Student: The target is a nuclear transport factor 2 family protein from Actinomycetes: MRITVPDDCGNSPRNLLVSQLSVDWAAGNLDDVRAWLADDVRWEVLGDPGRDVEGALSLPRDVQEVEVYTAINHGKAASCNGCLVTPTEQIDFCHVFRFSGVAKTARIVHIRTYLVRS

The starting nanobody, numbered sequentially along its chain, is: QVQLVESGGGLVQPGGSLRLSCAASGFVILVASVGWFRQDPGKEREFVAALDVLEGETAYADSVKGRFTISRDNAKNTLYLQMNNPKPEDTAVYYCARFGGPGDYGDSSSPSYWGQGTQVTVSS

In silico complex, binder last:
């Protein structure tokens, strides 16, 4: 799988973390994503409804390329967008994360994921 | 899938130098917390050094501070350990590791992925 992450995103630790999580999600490194999720995390996928947390975790399949475009954060919130390329489609994604607090070790309590399929 | 492949181990004399490399695939070192551990036979793996994306800094075990330097080459997706002025007590198998979650770097249970290890022997 080809992985592209911009090197000019800010050096904010949370921007780097949500970029890592987006890449791990795309790559199927799901335990690395789970390690940052709170036990009671909510994950809503808009554009592919009816998924629970496990369905959202395993949503990417046969990903050949992932590109992260932008990661931003403020307070308890962060966002990362990009695209996945599979043999059959391109999926543009945007994850909006909410953390339990501002500490660097805070876990994710809510994810809202927007998908646009081509 | 995540892979970590160490190289560059071997025999080195005290006071010399050696550089270990760890080629990563399946993730990008730029956005990951990664590090080095070492292990003597029959003992647990011991923390050596880490690059920490959460702290934005490097960390070293007291036993190697000022002698070892951790670094990375993002274009090659490779982690390095520069071992200057090695001592006989630095003899060990050295492992590249990737940390998962918000764990403690000093704990050998914190990494989610390990390389195969590379032997470093400092002659006495």
């Amino acid at each position: 799988m080809r992985i592209t992450v911009p090197d000019d995103c800010g050096n904010s630790p949370r921007n780097l973390l949500v970029s890592q999580l987006s890449v791990d999600w795309a790559a199927g490194n799901l335990d690395d994503v789970r390690a940052w999720l709170a036990d009671d995390v909510r994950w809503e996928v808009l554009g592919d409804p009816g998924r629970d947390v496990e369905g959202a975790l395993s949503l990417p399949r046969d990903v050949q390329e992932v590109e992260v475009y932008t990661a931003i954060n403020h307070g308890k919130a962060a966002s990362c967008n990009g695209c996945l390329v599979t043999p059959t489609e391109q999926i543009d994604f945007c994850h909006v994360f909410r953390f339990s607090g501002v500490a660097k070790t805070a876990r994710i309590v809510h994810i809202r994921t927007y998908l646009v399929r081509s | 899938q995540v892979q970590l492949v160490e190289s560059g181990g071997g025999l080195v004399q005290p006071g010399g130098s050696l550089r270990l490399s760890c080629a990563a695939s399946g993730f990008v070192i730029l956005v990951a917390s990664v590090g080095w551990f070492r292990q003597d036979p029959g003992k647990e793996r011991e923390f050596v050094a880490a690059l920490d994306v959460l702290e934005g800094e490097t960390a070293y075990a007291d036993s190697v501070k000022g002698r070892f330097t951790i670094s990375r080459d993002n274009a090659k997706n490779t982690l390095y350990l520069q071992m200057n002025n090695p001592k006989p007590e630095d003899t060990a198998v050295y492992y590249c590791a990737r940390f998962g979650g918000p764990g403690d770097y000093g704990d050998s249970s914190s990494p989610s992925y390990w390389g195969q290890g590379t032997q470093v022997t400092v002659s006495s």

Tutor: All the structures and binding effects here are computed predictions, not measurements.

Student: The binder's Gly26 backbone hydrogen-bonds to target Asn29, Val53 rests against target Leu16, and Arg98 forms a salt bridge with target Asp24. Does Gly26Ala + Val53Leu + Arg98Gly make it bind better?

Tutor: No, it is predicted to bind far worse, with no reliable pose. Losing the charge pair is a plausible cause, though the three replacements cannot be separated.

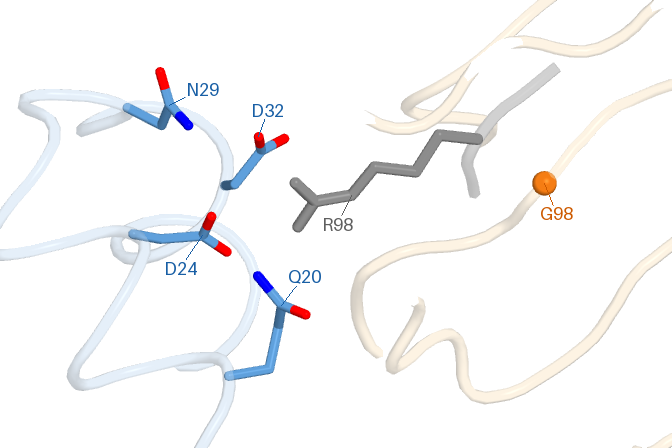
Binder Arg98Gly, with the old side chain gray and the new residue orange, near target Gln20, Asp24, Asn29 and Asp32 in blue. Dashes in these pictures mark polar contacts in a single prediction; the discussion ignores those that don't recur across predictions.

Student: Binder Leu30 grazes target Val5, Pro6, Asp7 and Leu16, Glu55 pairs with target Lys104, and Tyr113 lies against and hydrogen-bonds to target Asp32. Can Leu30Gly + Glu55Val + Tyr113Asp out-bind the best design so far?

Tutor: No, it falls far short in the prediction, and its placement is uncertain. Valine cannot form the salt bridge, and the new aspartate may repel target Asp32.

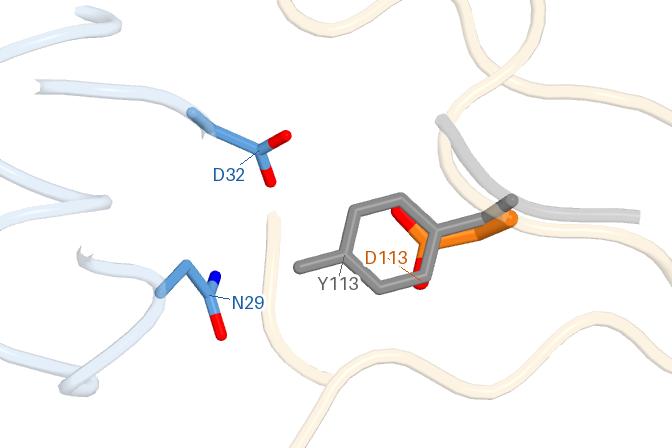
Binder Tyr113Asp beside target Asn29 and Asp32.

Student: Gain, loss or no change from Gly26His + Val31Met? Binder Gly26 has its backbone bond to target Asn29, and Val31 sits against target Leu16, Ser19 and Gln20.

Tutor: A predicted gain, making this the best design so far. His26 keeps the backbone bond, while Met31 keeps valine's partners and adds target Val5 and Cys9. Its long, flexible side chain probably fills this largely nonpolar patch better, although either replacement could contribute. Binder Val2 also meets target Asn29, and binder Val28 gains a backbone hydrogen bond to target Gln20 while losing its packing against Ile3.

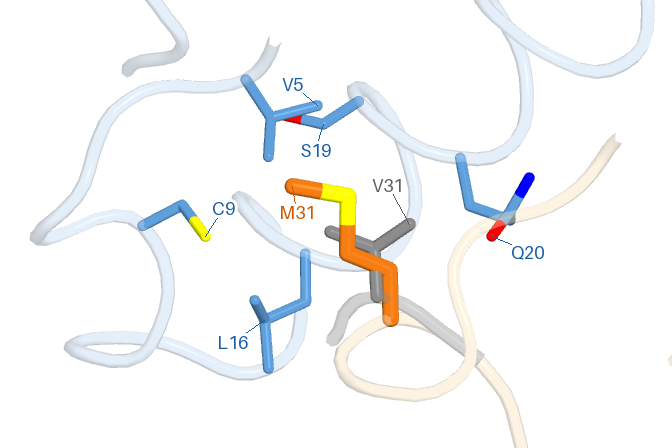
Binder Val31Met among target Val5, Cys9, Leu16, Ser19 and Gln20.

Student: Binder His26 now bonds to target Asn29, Ser33 has no steady partner, Glu55 pairs with target Lys104, and Pro102 leans on target Trp36, Thr105 and Arg107. Would His26Gly + Ser33Asp + Glu55Leu + Pro102Gly make binding worse or better?

Tutor: Much worse, as modelled, with no dependable pose. Glycine at 26 already works in the starting design, so suspicion falls more on the lost salt bridge, the added negative charge or a looser CDR3 loop.

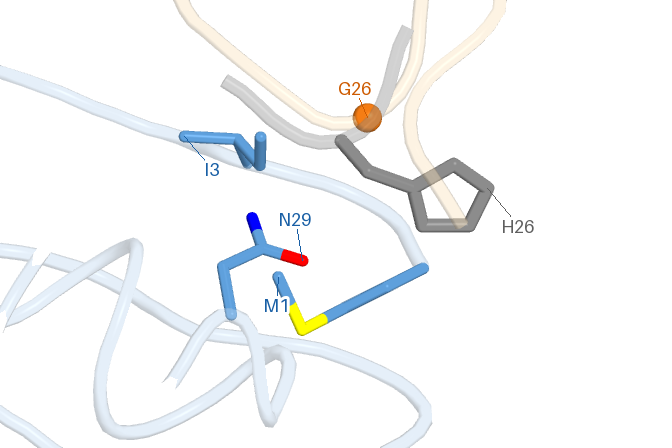
Binder His26Gly near target Met1, Ile3 and Asn29.

Student: Binder Phe27 contacts target Gln20, while Leu54 lies against target Trp36 and hydrogen-bonds through its backbone to target Lys104. Could Phe27Ser + Leu54Ile weaken the interaction?

Tutor: Yes, it is expected to weaken it greatly, and no convincing pose emerges. Serine may remove aromatic support for CDR1, and isoleucine, which branches nearer the backbone, may fit poorly against the tryptophan.

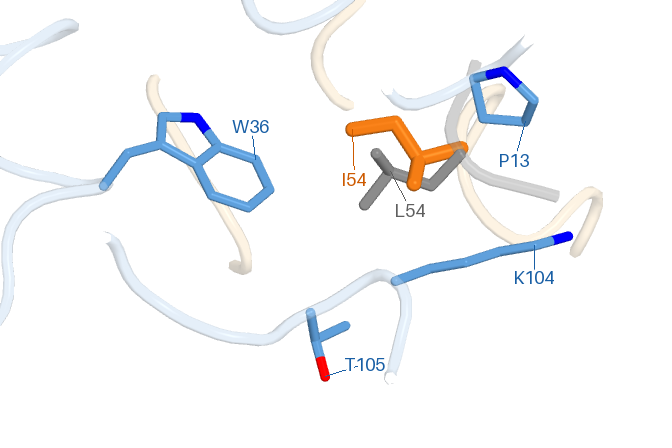
Binder Leu54Ile with target Pro13, Trp36, Lys104 and Thr105.

Student: Binder Leu30 brushes target Cys9 and Leu16, Gly100 brushes target Asp32 and Ala35, and Pro102 still leans on target Trp36, Thr105 and Arg107. Does Leu30Ser + Gly100Leu + Pro102Asn improve binding?

Tutor: Yes, predicted binding goes up, and this mutant is carried forward. Ser30 only grazes target Leu16 and Asn102 keeps just target Thr105, but Leu100 settles against target Asp32 and Ala35. Binder Val28 also gains packing against target Val5 and Val23. Leucine covering helix surface that glycine hardly reaches may outweigh the lost contacts, though its effect is not isolated.

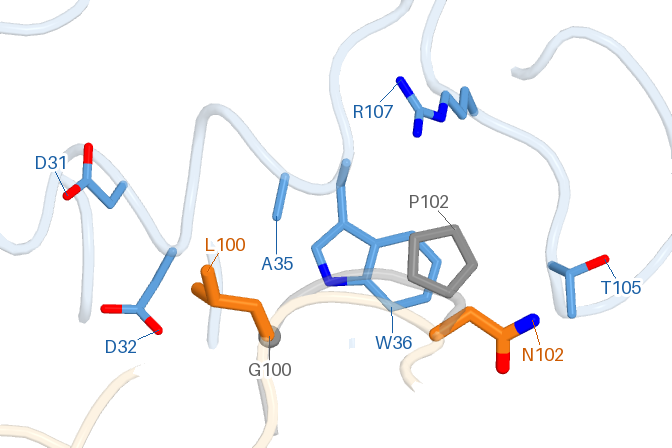
Binder Pro102Asn and Gly100Leu with target Asp32, Ala35, Trp36, Thr105 and Arg107.

Student: Can Ile29Val + Glu57Ser + Asn102Gly + Gly106Arg out-bind the best design so far? Of these binder residues, only Asn102 has a steady contact, with target Thr105.

Tutor: Yes, it is predicted to, and all four replacements stay. Gly102 just brushes target Trp36, and the others still have no steady partner. Binder His26 gains a hydrogen bond to the backbone of target Met1, but contacts at the replaced positions do not explain the improvement.

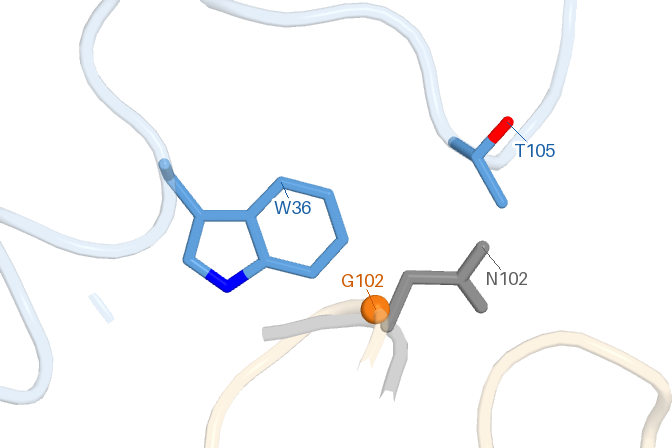
Binder Asn102Gly beside target Trp36 and Thr105.

Student: Binder Met31 fills the patch around target Leu16, and Ser112 hydrogen-bonds to target Asp32. Gain, loss or no change from Met31Phe + Ser112Ile?

Tutor: A large computed loss. Phe31 touches the same residues as methionine, but Ile112 only grazes target Asp32, and binder Val28 loses its packing against target Val5. The missing hydroxyl could be responsible, as could a rigid ring displacing its neighbours.

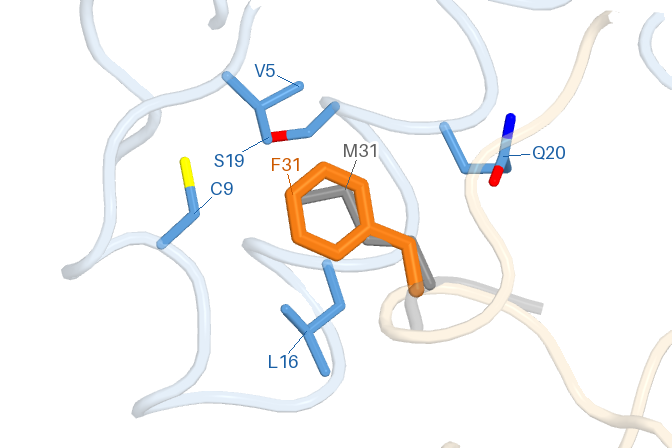
Binder Met31Phe among target Val5, Cys9, Leu16, Ser19 and Gln20.

Student: Binder Phe27 now lightly touches target Ile3, Gln20, Val23 and Asp24, and Gly102 skims target Trp36. Would Phe27Tyr + Gly102Lys be worse or better?

Tutor: Far worse in the prediction, with no trustworthy pose. Such light contacts explain little, though there may be no room for the added hydroxyl or the long, charged lysine.

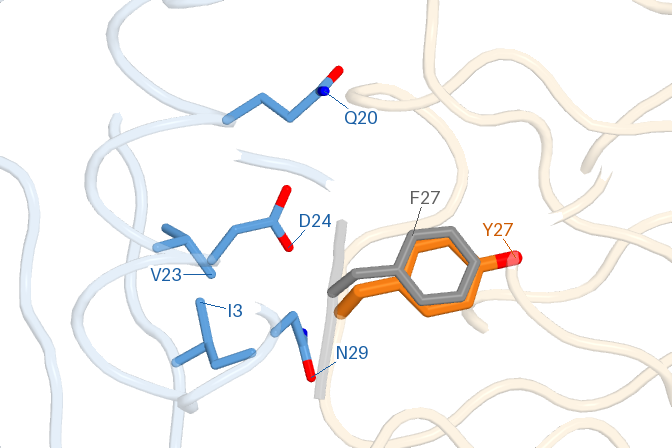
Binder Phe27Tyr near target Ile3, Gln20, Val23 and Asp24.

Student: Could Phe27Gln + Ala32Ser + Arg98Lys weaken the interaction? Binder Phe27 has those light contacts, Ala32 grazes target Gln20, and Arg98 now bridges target Asp24 and Asp32.

Tutor: Yes, modelled binding weakens sharply, and the pose shifts. Gln27 brushes only target Ile3, and Lys98 pairs only with target Asp32. Binder His26 loses its hydrogen bonds, and Val28 slips off target Val5. Ser32 gains hydrogen bonds to target Gln20, and binder Leu54 reaches target Leu17, without making up the difference. One likely factor is that lysine cannot span both aspartates as arginine's broad charged group does.

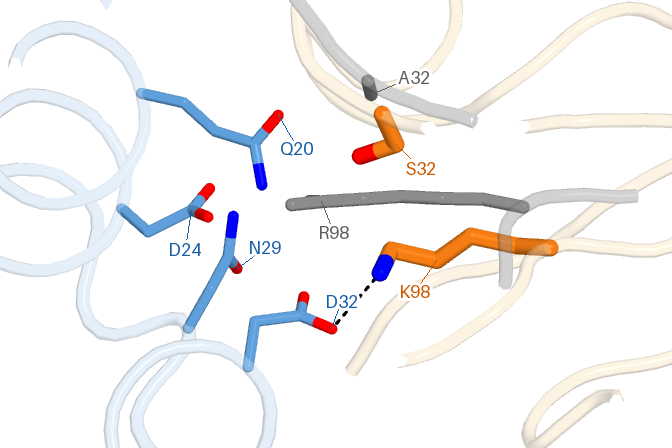
Binder Arg98Lys and Ala32Ser with target Gln20, Asp24, Asn29 and Asp32.

Student: Binder Leu54 holds target Trp36 and Lys104, Leu100 covers target Asp32 and Ala35, Gly101 skims target Ala35 and Trp36, and Tyr113 bonds to target Asp32. Does Leu54Phe + Leu100Asp + Gly101Pro + Tyr113Gly bind better?

Tutor: No, it is predicted to bind far worse. Phe54 meets target Leu17 and Trp36 but lacks the backbone bond, Pro101 rests on target Ala35 and Trp36, and binder Val53 comes off target Leu16. Gly113 has no steady contact, and Asp100 puts a negative charge beside target Asp32. That repulsion and the lost bonds probably outweigh the new packing.

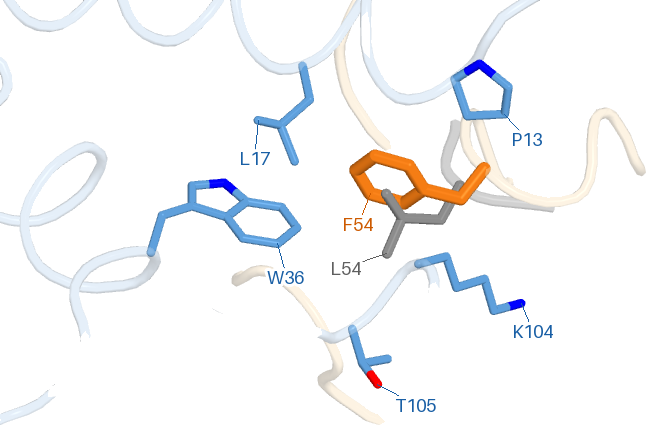
Binder Leu54Phe with target Pro13, Leu17, Trp36 and Lys104.

Student: Binder Val28 touches target Val5 and bonds through its backbone to target Gln20, while Val53 sits on target Leu16. Can Val28Ile + Val53Arg out-bind the best design so far?

Tutor: No, computed binding falls far short, and the pose is unresolved. Arginine probably suits the nonpolar leucine surface poorly, and even isoleucine's extra carbon might crowd CDR1.

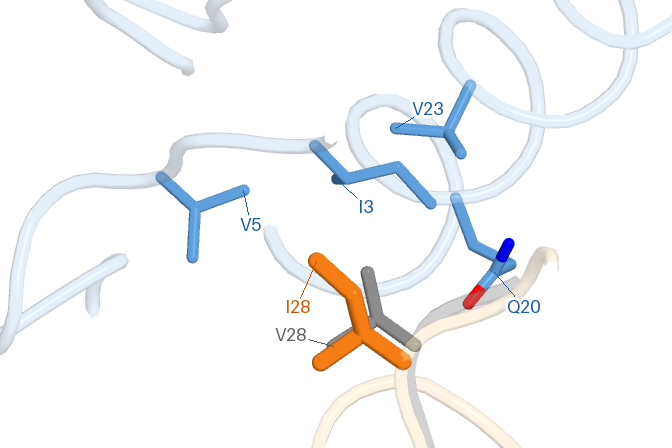
Binder Val28Ile among target Ile3, Val5, Gln20 and Val23.

Student: Gain, loss or no change from Phe27Tyr + Leu100Arg + Tyr113His? Binder Phe27 has its light contacts around target Val23, Leu100 covers target Asp32 and Ala35, and Tyr113 both lies against and bonds to that aspartate.

Tutor: A large predicted loss. Tyr27 keeps the light contacts, Arg100 finds no steady partner, and His113 keeps the hydrogen bond without the packing. This suggests that a close fit around target Asp32 matters, and that a nearby positive charge is no substitute. Tyr27 may contribute too.

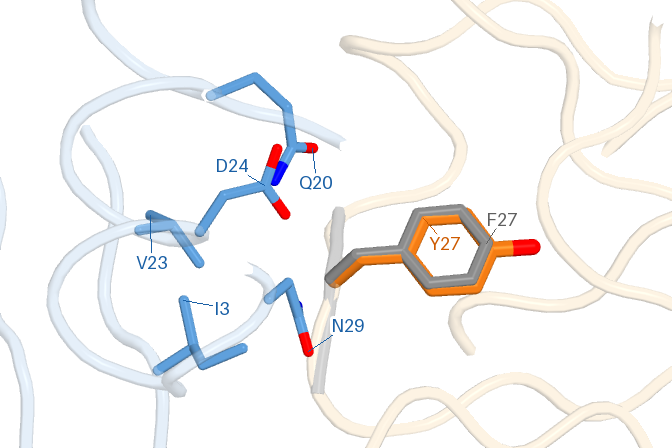
Binder Phe27Tyr beside target Ile3, Gln20, Val23, Asp24 and Asn29.

Student: Binder Val28 contacts target Val5 and Gln20, and Glu55 pairs with target Lys104. Would Val28Phe + Glu55Trp make binding worse or better?

Tutor: Much worse, by prediction, with no credible placement. Phenylalanine may be too bulky here, and tryptophan, like valine and leucine at 55, offers the lysine no opposite charge.

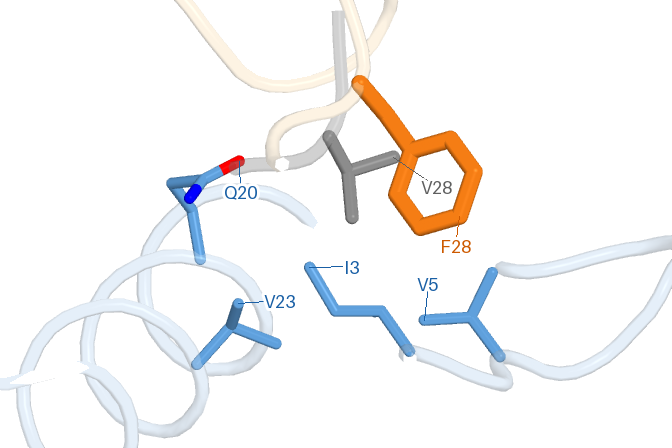
Binder Val28Phe among target Ile3, Val5, Gln20 and Val23.

Student: Binder Val53 rests on target Leu16, Leu54 holds target Trp36 and Lys104, and Ser108 has no steady contact. Could Val53Ala + Leu54Ile + Ser108Ala weaken the interaction?

Tutor: Yes, it is expected to weaken it. Ala53 hardly reaches target Leu16, Ile54 gives up leucine's contacts and merely grazes target Pro13, and Ala108 remains unengaged. CDR2 seems to need a particular size and shape as well as nonpolar character.

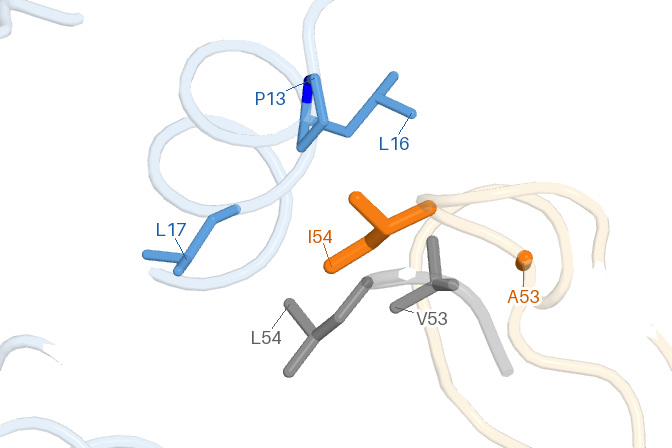
Binder Leu54Ile and Val53Ala near target Pro13, Leu16 and Leu17, with the old binder laid onto the new pose.

Student: Binder Gly101 skims target Ala35 and Trp36, and Tyr113 holds target Asp32. Does Gly101Tyr + Tyr113Pro improve binding?

Tutor: No, modelled binding is worse. Tyr101 lies against target Ala35, Trp36, Thr105 and Arg107 and hydrogen-bonds to that threonine's backbone. Binder Val2 adds a backbone bond to target Asn29, and Arg98 meets target Gln20. However, Pro113 has no steady contact, binder Ser112 loses its bond to target Asp32, and Leu100 comes off target Ala35. Disruption around the aspartate probably costs more than the new contacts return.

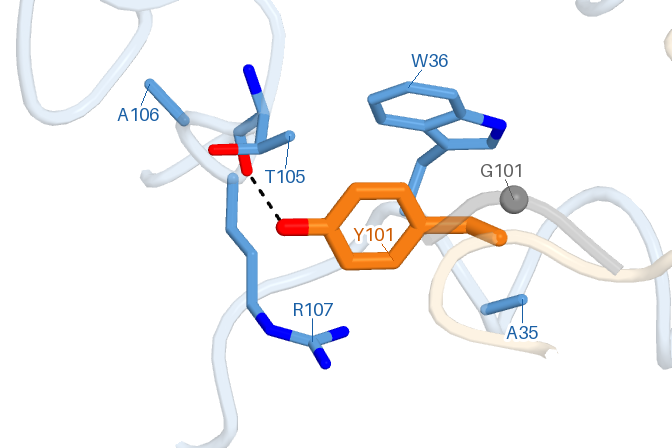
Binder Gly101Tyr with target Ala35, Trp36, Thr105 and Arg107.

Student: Which design is best overall?

Tutor: The one carrying Gly26His + Ile29Val + Leu30Ser + Val31Met + Glu57Ser + Gly100Leu + Pro102Gly + Gly106Arg. It has a confidently modelled interface and is predicted to bind far better than the start: QVQLVESGGGLVQPGGSLRLSCAASHFVVSMASVGWFRQDPGKEREFVAALDVLEGSTAYADSVKGRFTISRDNAKNTLYLQMNNPKPEDTAVYYCARFLGGGDYRDSSSPSYWGQGTQVTVSS

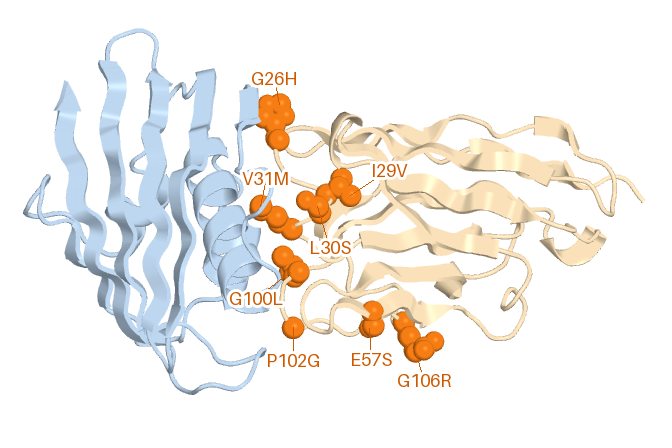
The whole final complex, with the target pale blue, the binder pale orange and side chains that differ from the start as orange spheres.

Student: What does this target want from a binder?

Tutor: Every mutant combines replacements, so individual preferences are inferences. In CDR3, the predictions favor Arg98 spanning target Asp24 and Asp32, hydroxyls on Ser112 and Tyr113 bonding to target Asp32, and nonpolar Leu100 covering that aspartate and target Ala35.

In CDR1, they favor flexible Met31 in the patch around target Val5, Cys9 and Leu16, compact Val28 against target Val5, His26 bonding to target Met1 and Asn29, and keeping Phe27 despite its light contacts. In CDR2, they favor Val53 on target Leu16, Leu54 on target Trp36, and acidic Glu55 opposite target Lys104.

They argue against placing negative charge beside target Asp32, removing its hydrogen-bond partners, giving up salt bridges, or adding bulk at binder positions 28 and 53. Extra contacts elsewhere are not predicted to make up for losing these anchors.